# Designing a minibinder against a DUF2924 domain

A tryptophan set in a helix, with a pair of serines nearby, was the landmark of the binding site on this target, a DUF2924 domain-containing protein from Alphaproteobacteria. The binder was a helical miniprotein of 80 residues. All structures and binding outcomes described here came from computation, and none was measured.

Target sequence: MTETCAIAIDFEVHKTIENARRGFSETPNEALRRLLGIDTTRSAKPKPPTGKPWRGKGVALASGTLLRMDYNGVEYTGEISNAAWQVEGRTFHSPSAAAGGIAKTKSAKSVALNGWNYWMVKRPGDSDWRALKDLKA

Starting binder sequence: SMTIEELIERIKELNLKAYEVIMEHKDEIESMSLEELTEKFEELESKFEEMDKYSEDENEAILLFMKYVEEVFNIKLAQQ

The predicted pose of the binder on its target:
Amino acid sequence: MTETCAIAIDFEVHKTIENARRGFSETPNEALRRLLGIDTTRSAKPKPPTGKPWRGKGVALASGTLLRMDYNGVEYTGEISNAAWQVEGRTFHSPSAAAGGIAKTKSAKSVALNGWNYWMVKRPGDSDWRALKDLKA
Amino acid sequence: SMTIEELIERIKELNLKAYEVIMEHKDEIESMSLEELTEKFEELESKFEEMDKYSEDENEAILLFMKYVEEVFNIKLAQQ
Repeated sequence: MTETCAIAIDFEVHKTIENARRGFSETPNEALRRLLGIDTTRSAKPKPPTGKPWRGKGVALASGTLLRMDYNGVEYTGEISNAAWQVEGRTFHSPSAAAGGIAKTKSAKSVALNGWNYWMVKRPGDSDWRALKDLKA
Repeated sequence: SMTIEELIERIKELNLKAYEVIMEHKDEIESMSLEELTEKFEELESKFEEMDKYSEDENEAILLFMKYVEEVFNIKLAQQ
């Protein structure tokens, strides 16, 4: 499943890793992932989801699901919170409402988008971002 | 800060078709429960799956109508 490799490190690198370890139960690799900011839901202690999930088209996104999309070179981020799409300080209730509500063309005009084609999501417990459209049955 | 009437007036300036649809359905939408409004979001979201069937102006009108419905929802939610 997970491939590993070996690298040679000097004493100061080794010491830094060992100083970061939280005890024998945390391996050097786990400490290094934490130091490097490789903080997937697999390596982090996920917060328990609180609040209602958002549901649509047979997909459920738990509260705490992270949201991201890129449009015209601009990245928009947000979170599912209590069944709502909280994106950049605004509240929406569907992926297309969120996408069209926040995305702007180069001329700063609103644009209608099928949000299922644009959002990437990362649910609590997911190891990677997933395209929203790929979660549909 | 912005009232429903102010939002509707802004929508009228942007897209007359959206304004006309809003005024045709205003009483119905504003009388809906939060649960009924949630079902309305699902209905409107489904129209975006078929965006290619509509003109750019019609798709803008659908988006603006959805923004109106969301504002109604948010006002009702704040009143709970």

The binder approached with its third and fourth helices. The third faced the target's Ser94, Ser96, Trp116, Lys57 and the loop from Ala112 to Asn114, while the fourth lay across the target's Phe92, His93, Ala97 and Gly100. Mutations always refer to the binder, and each trial was built on, and compared with, the best design so far.

Trial 1. E45K and E49D altered two acidic residues on the third helix. Glu45 had hydrogen-bonded to the target's Ser94, Ser96 and Trp116, and Glu49 had formed a salt bridge with its Lys57. The pair was predicted to be strongly deleterious, leaving no reliable model of the complex. Lysine cannot accept hydrogen bonds as a carboxylate does, which made E45K a plausible cause, although the shorter acid at 49 could have contributed.

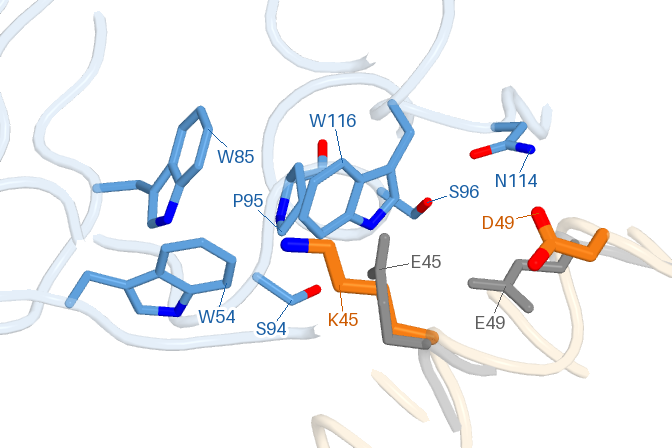
E45K and E49D overlaid on the earlier pose near the target's Ser94, Ser96 and Trp116, with old side chains gray, new ones orange and target residues blue. These views use one predicted model apiece and draw its polar contacts as dashes; some don't hold up in repeat predictions, and the text doesn't count them.

Trial 2. E45D shortened the glutamate that bonded to the target's serines and Trp116 and leaned on Pro95. This mutation was predicted to be highly beneficial and was carried forward. Asp45 gave up Pro95 but kept the hydrogen bonds, including that to the Ser96 backbone. Nearby, the binder's Glu42 gained a bond to the backbone of the target's Lys57, while Ser46 lost its bond to that lysine. Aspartate probably delivered the same chemistry with less flexibility to surrender on binding.

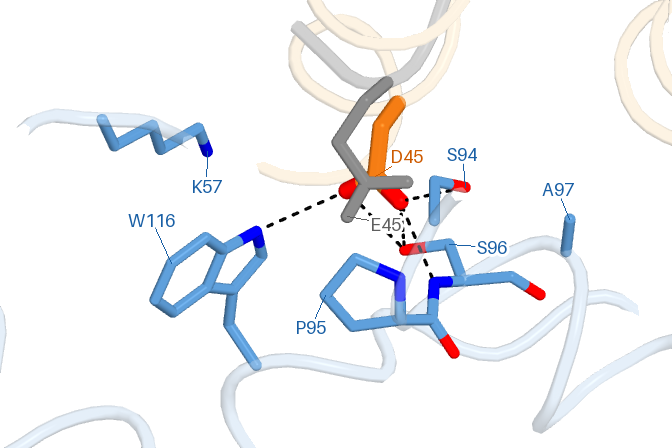
E45D beside the target's Ser94, Ser96 and Trp116.

Trial 3. F41Y added a hydroxyl to a ring resting on the target's His93, and E70N shortened and neutralized a side chain lying against its Phe92. The predicted effect was severely deleterious, and no dependable pose emerged. The hydroxyl may have crowded the interface, or asparagine may have fallen short of the target; the two could not be separated.

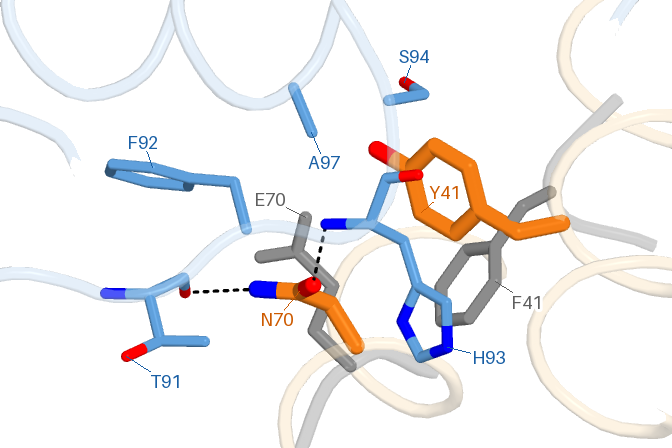
F41Y and E70N near the target's Phe92 and His93.

Trial 4. E49T removed the charge paired with the target's Lys57, while L63N replaced a leucine that covered its Gly100 and Ala112. Together they were predicted to be strongly deleterious, with the binder's placement left uncertain. Either loss could have mattered, since threonine cannot form a salt bridge and an amide is a poor cover for a small nonpolar patch.

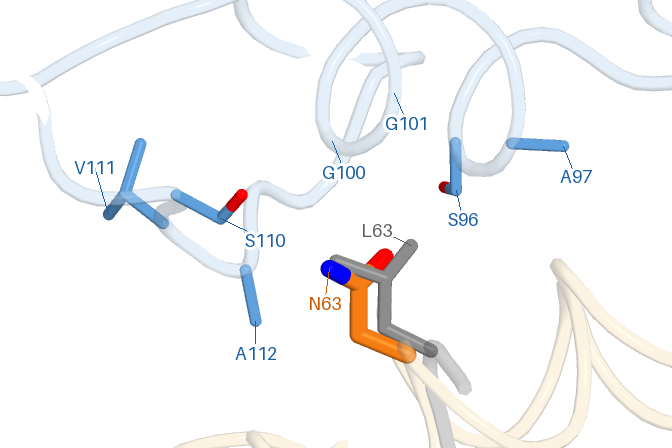
L63N near the target's Gly100 and Ala112.

Trial 5. E49R and L63H revisited the same partners of the target's Lys57 and Gly100–Ala112 patch. This combination, too, was predicted to be heavily deleterious and gave no trustworthy complex. Arginine would have faced a like charge, and histidine would have put a polar ring where leucine had fitted.

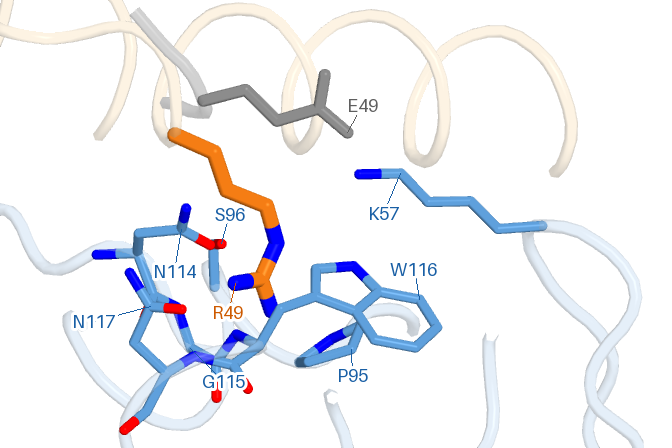
E49R overlaid on the earlier pose near the target's Lys57 and Trp116.

Trial 6. M23E changed a second-helix residue with no persistent target contact. It came with K67I, which replaced a lysine that hydrogen-bonded to the target's Ser110 but sat close to its Lys104. The pair was predicted to be beneficial, and both were retained. Ile67 settled against the target's Phe92, the binder's Met66 gained contact with Ser96, and Glu23 stayed out of the interface. Trading charge repulsion for nonpolar contact was the likeliest explanation, though K67I was not tested alone.

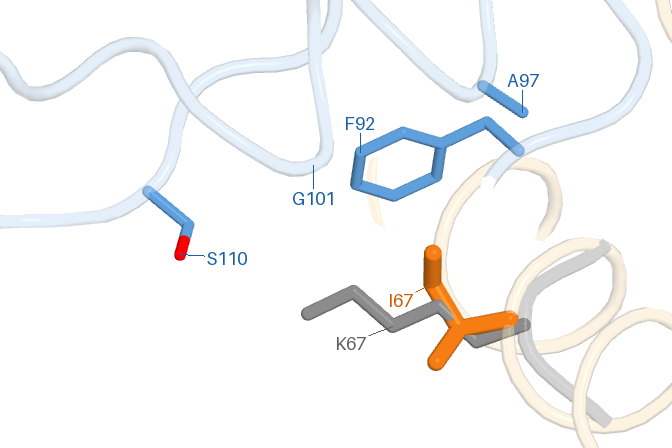
K67I near the target's Phe92 and Ser110.

Trial 7. L63I moved the branch point of the side chain over the target's Gly100 and Ala112, and I67T made the residue against its Phe92 smaller and more polar. A large deleterious effect was predicted, with no convincing bound arrangement. Position 63 may have needed leucine's shape as well as its hydrophobicity, or threonine may have suited the aromatic neighbor poorly.

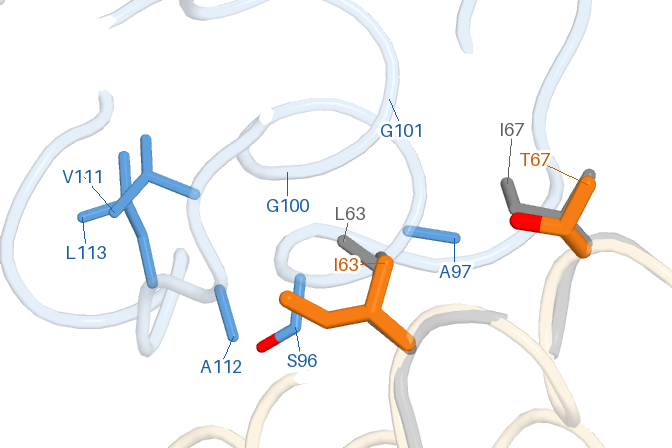
L63I and I67T overlaid on the earlier pose near the target's Gly100, Gly101 and Ala112.

Trial 8. E42Y replaced a glutamate that touched the target's Gly56 and hydrogen-bonded to the Lys57 backbone. On its own, it was predicted to be strongly deleterious, and the binder could not be placed reliably. A long, rigid ring was perhaps too bulky to sit so near the target's main chain.

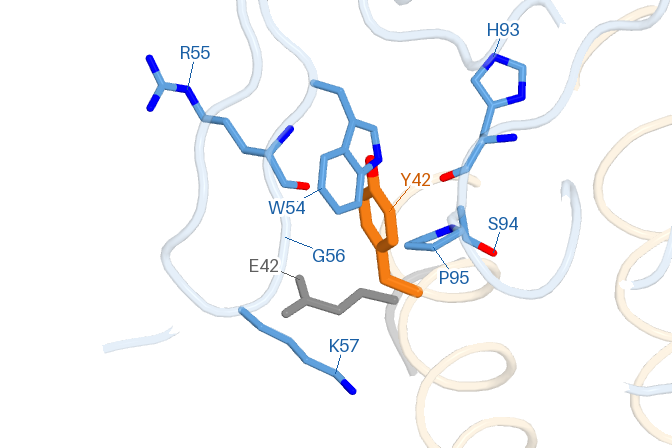
E42Y overlaid on the earlier pose near the target's Trp54, Gly56 and Lys57.

Trial 9. E49Q neutralized the salt-bridge partner of the target's Lys57, and E60D shortened a residue that only grazed its Ala112. Conservative as they looked, the mutations were predicted to be severely deleterious and yielded no credible pose. Because Glu60 made so little contact, suspicion fell mainly on the lost charge at 49.

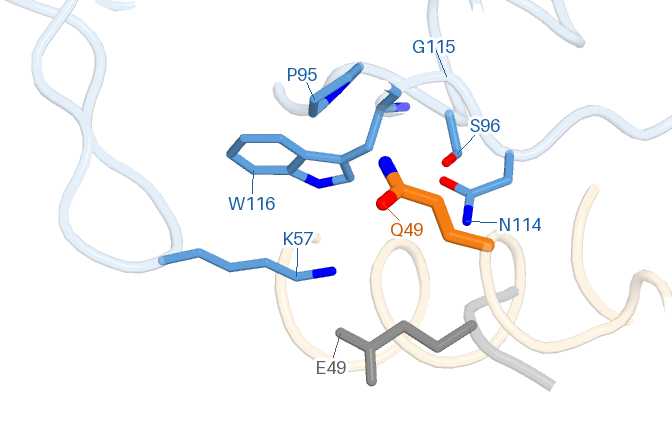
E49Q overlaid on the earlier pose near the target's Lys57.

Trial 10. M66E and E70P both lay in the fourth helix. Met66 had rested on the target's Ser96 and Ala97, while Glu70 had touched Phe92 and hydrogen-bonded to the side chain and backbone of His93. The prediction was strongly deleterious, without a well-defined complex. Glutamate at 66 risked burying a charge, and proline at 70 would have removed the hydrogen bonds and probably distorted the helix.

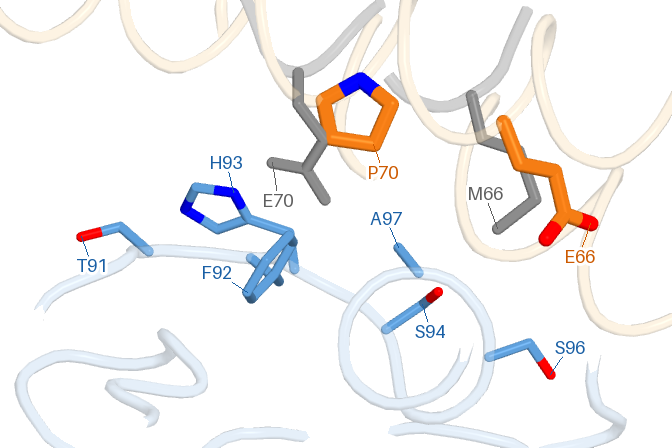
M66E and E70P overlaid on the earlier pose near the target's His93, Ser96 and Ala97.

Trial 11. I67V trimmed the side chain against the target's Phe92, and E70Y put an aromatic ring in place of the glutamate bonded to its His93. These were predicted to be highly deleterious, and the binding mode was unresolved. Tyrosine was the more drastic change and seemed unlikely to reproduce glutamate's bonding geometry, but valine's share was unknown.

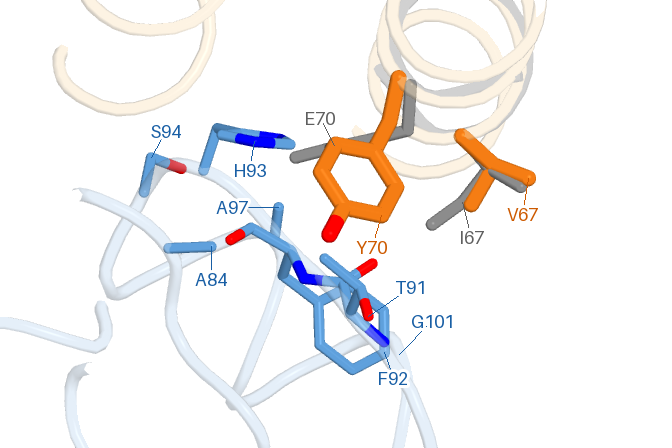
I67V and E70Y overlaid on the earlier pose near the target's Phe92 and His93.

Trial 12. F48L replaced a ring lying on the target's Ser96, Ala112 and Asn114, at a position whose backbone also bonded to Asn114. E60A truncated the glutamate that brushed Ala112. The variant was predicted to be strongly deleterious. Leu48 kept only Ser96, and Ala60 still just skimmed Ala112. Other contacts shifted: the binder's Glu42 lost its bond to Lys57, Asp45 moved its packing from Ser96 to Pro95, and Glu49 reached the target's Trp116 and Lys136. Leucine was probably too small to span the surface that phenylalanine had covered.

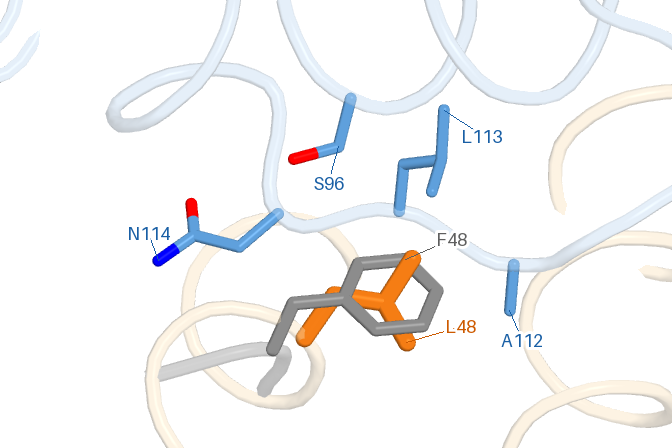
F48L near the target's Ser96, Ala112 and Asn114.

Trial 13. F41T exchanged the ring on the target's His93 for a small polar group, while E42L gave up the glutamate contacting its Gly56 and Lys57 backbone. A beneficial effect was predicted, and this became the best design so far. Thr41 touched both His93 and Ser94, Leu42 lay against Trp54 and Ser94, and the binder's Thr38 reached His93, although Ile67 drew away from Phe92. Less bulk at 41 may have let the helix nestle closer, with leucine finding nonpolar surface that tyrosine had been the wrong shape to use. Neither mutation could be credited alone.

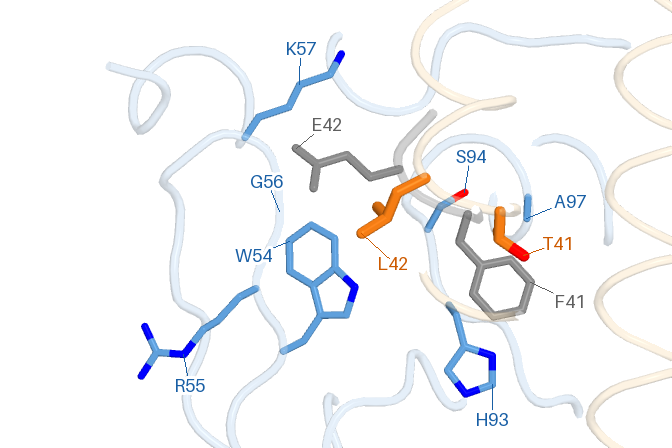
F41T and E42L near the target's Trp54, His93 and Ser94.

Trial 14. D45T replaced the aspartate bonded to the target's Ser94, Ser96 and Trp116, and S46I enlarged a residue at the fringe of its Lys57. The result was predicted to be severely deleterious, with no dependable docking position. A single hydroxyl was unlikely to sustain the carboxylate's network, and adjacent β-branched residues may also have weakened the helix.

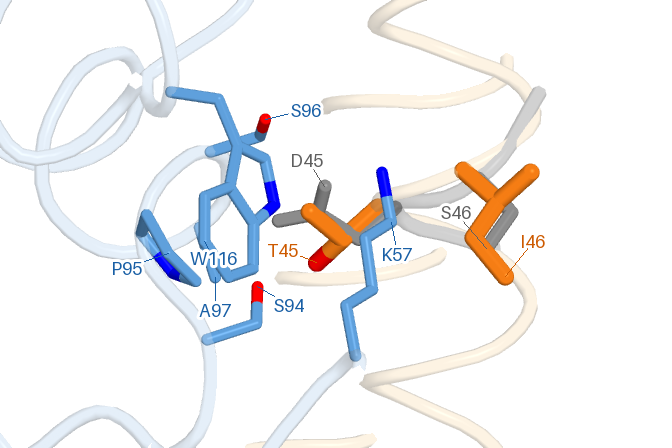
D45T and S46I overlaid on the earlier pose near the target's Lys57, Ser96 and Trp116.

Trial 15. E70P was now made alone, at a glutamate that bonded to the target's His93 and touched its Phe92 and Ala97. It was predicted to be strongly deleterious, again without a reliable pose. Proline therefore needed no help from M66E, though lost bonds and helix distortion remained indistinguishable as causes.

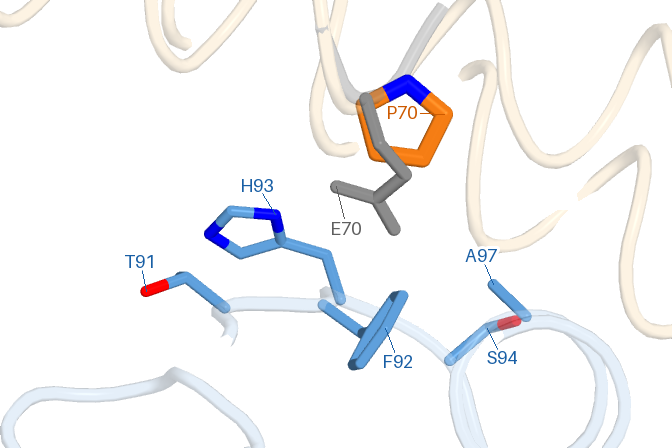
E70P overlaid on the earlier pose near the target's Phe92, His93 and Ala97.

Trial 16. E49D shortened the acid paired with the target's Lys57, and V69I enlarged a residue with no lasting target contact. The pair was predicted to be neutral and was not kept. Asp49 preserved the salt bridge and Ile69 stayed off the target, while Thr41 lost contact with His93 and Glu70 with Ala97. Charge apparently mattered more than length at 49, which also pointed to E45K as the main problem in trial 1.

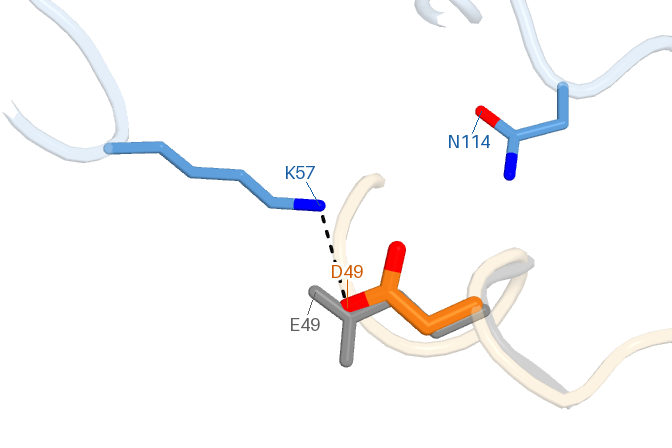
E49D near the target's Lys57 and Asn114.

Trial 17. E70K reversed the charge of the residue hydrogen-bonded to the target's His93. The mutation was predicted to be heavily deleterious, and no credible complex formed. Lysine has no side-chain acceptor and extends further than glutamate, so it probably could not engage the histidine in the same way.

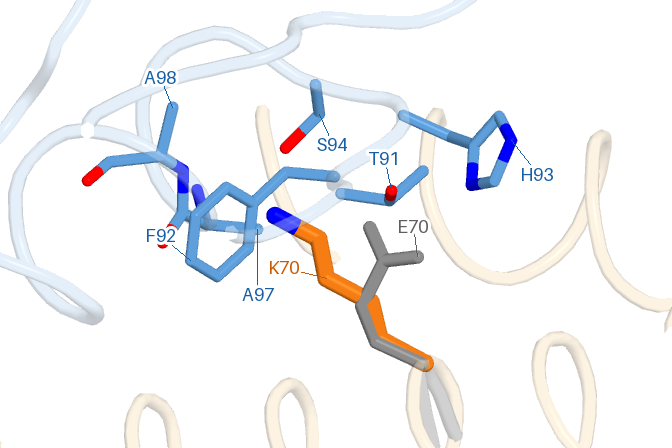
E70K overlaid on the earlier pose near the target's Phe92 and His93.

Trial 18. E70Q swapped the same glutamate, against the target's Phe92, His93 and Ala97, for its amide counterpart. This was predicted to be neutral, so glutamate stayed. Gln70 kept the bond to the His93 backbone and the packing on His93 and Ala97, but lost Phe92 and the bond to the histidine side chain. The binder's Asn74 gained a bond to the target's Thr91 backbone, Leu42 shifted from Trp54 and Ser94 to Gly56, and Thr38 left His93. Position 70 seemed to need an acceptor at the right reach more than a negative charge.

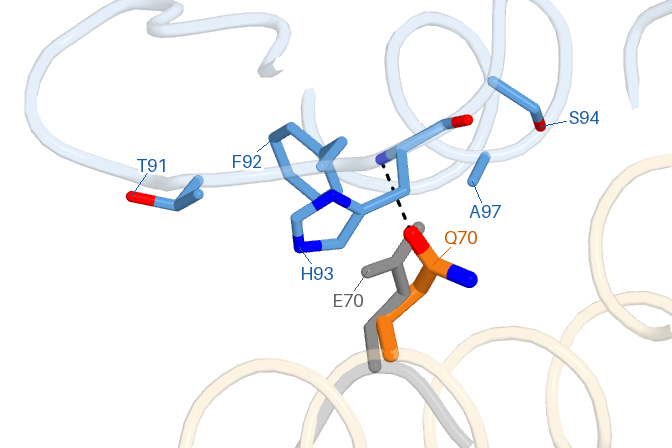
E70Q near the target's Thr91, His93 and Ala97.

Trial 19. L42E restored glutamate where leucine touched the target's Trp54 and Ser94, and I67F enlarged a residue only lightly in contact with its Phe92, Ala97 and Gly101. The predicted effect was neutral, and neither was adopted. Glu42 recovered its bond to the Lys57 backbone, and Phe67 lay over Gly100 and Gly101. The binder's Asn74 bonded to Thr91, while Thr38 lost His93 and Thr41 lost Ser94. Both positions may have been tolerant, or a gain at one may have offset a loss at the other.

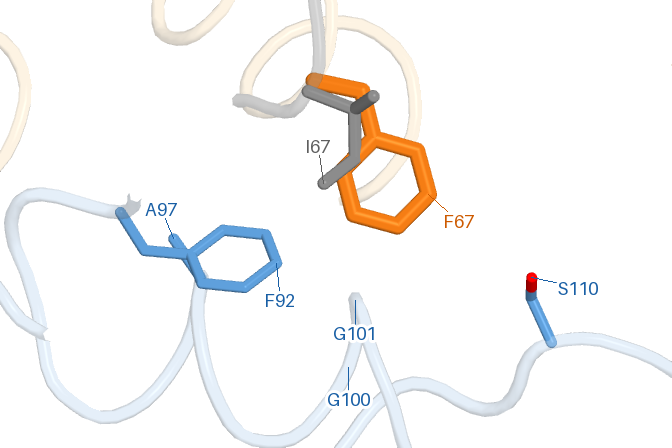
I67F near the target's Phe92, Gly100 and Gly101.

The best design overall was that of trial 13, carrying M23E, F41T, E42L, E45D and K67I. It had a confidently modelled interface, and its predicted binding was far better than that of the starting design.

Final binder sequence: SMTIEELIERIKELNLKAYEVIEEHKDEIESMSLEELTEKTLELDSKFEEMDKYSEDENEAILLFMIYVEEVFNIKLAQQ

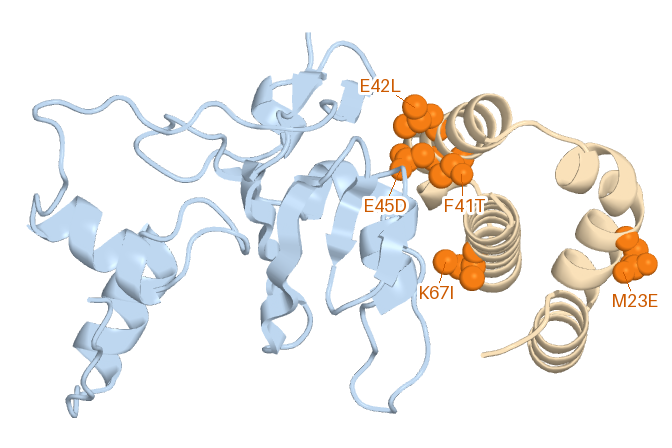
The final complex, with the target pale blue, the binder pale orange and the side chains that differ from the start shown as orange spheres.

Above all, the predictions favored a short carboxylate at binder position 45, bonded to the target's Ser94, Ser96 and Trp116. They also favored either acid at 49 opposite Lys57, and glutamate or glutamine at 70 to reach the His93 backbone. Around these polar anchors, the preferred designs kept Phe48 across the target's Ser96 and Asn114, Leu63 over Gly100 and Ala112, and Met66 on Ala97, although those positions were only changed in pairs. Met51 and Phe73 also made contact but went untested. A small residue at 41, leucine or glutamate at 42, and isoleucine or phenylalanine at 67 suited the edges.

The clearest things to avoid were tyrosine at 42 and proline or lysine at 70. With less certainty, the predictions also argued against losing the acid at 45 or 49, shrinking Phe48, putting polar groups at 63, and placing a positive charge at 67 near the target's Lys104.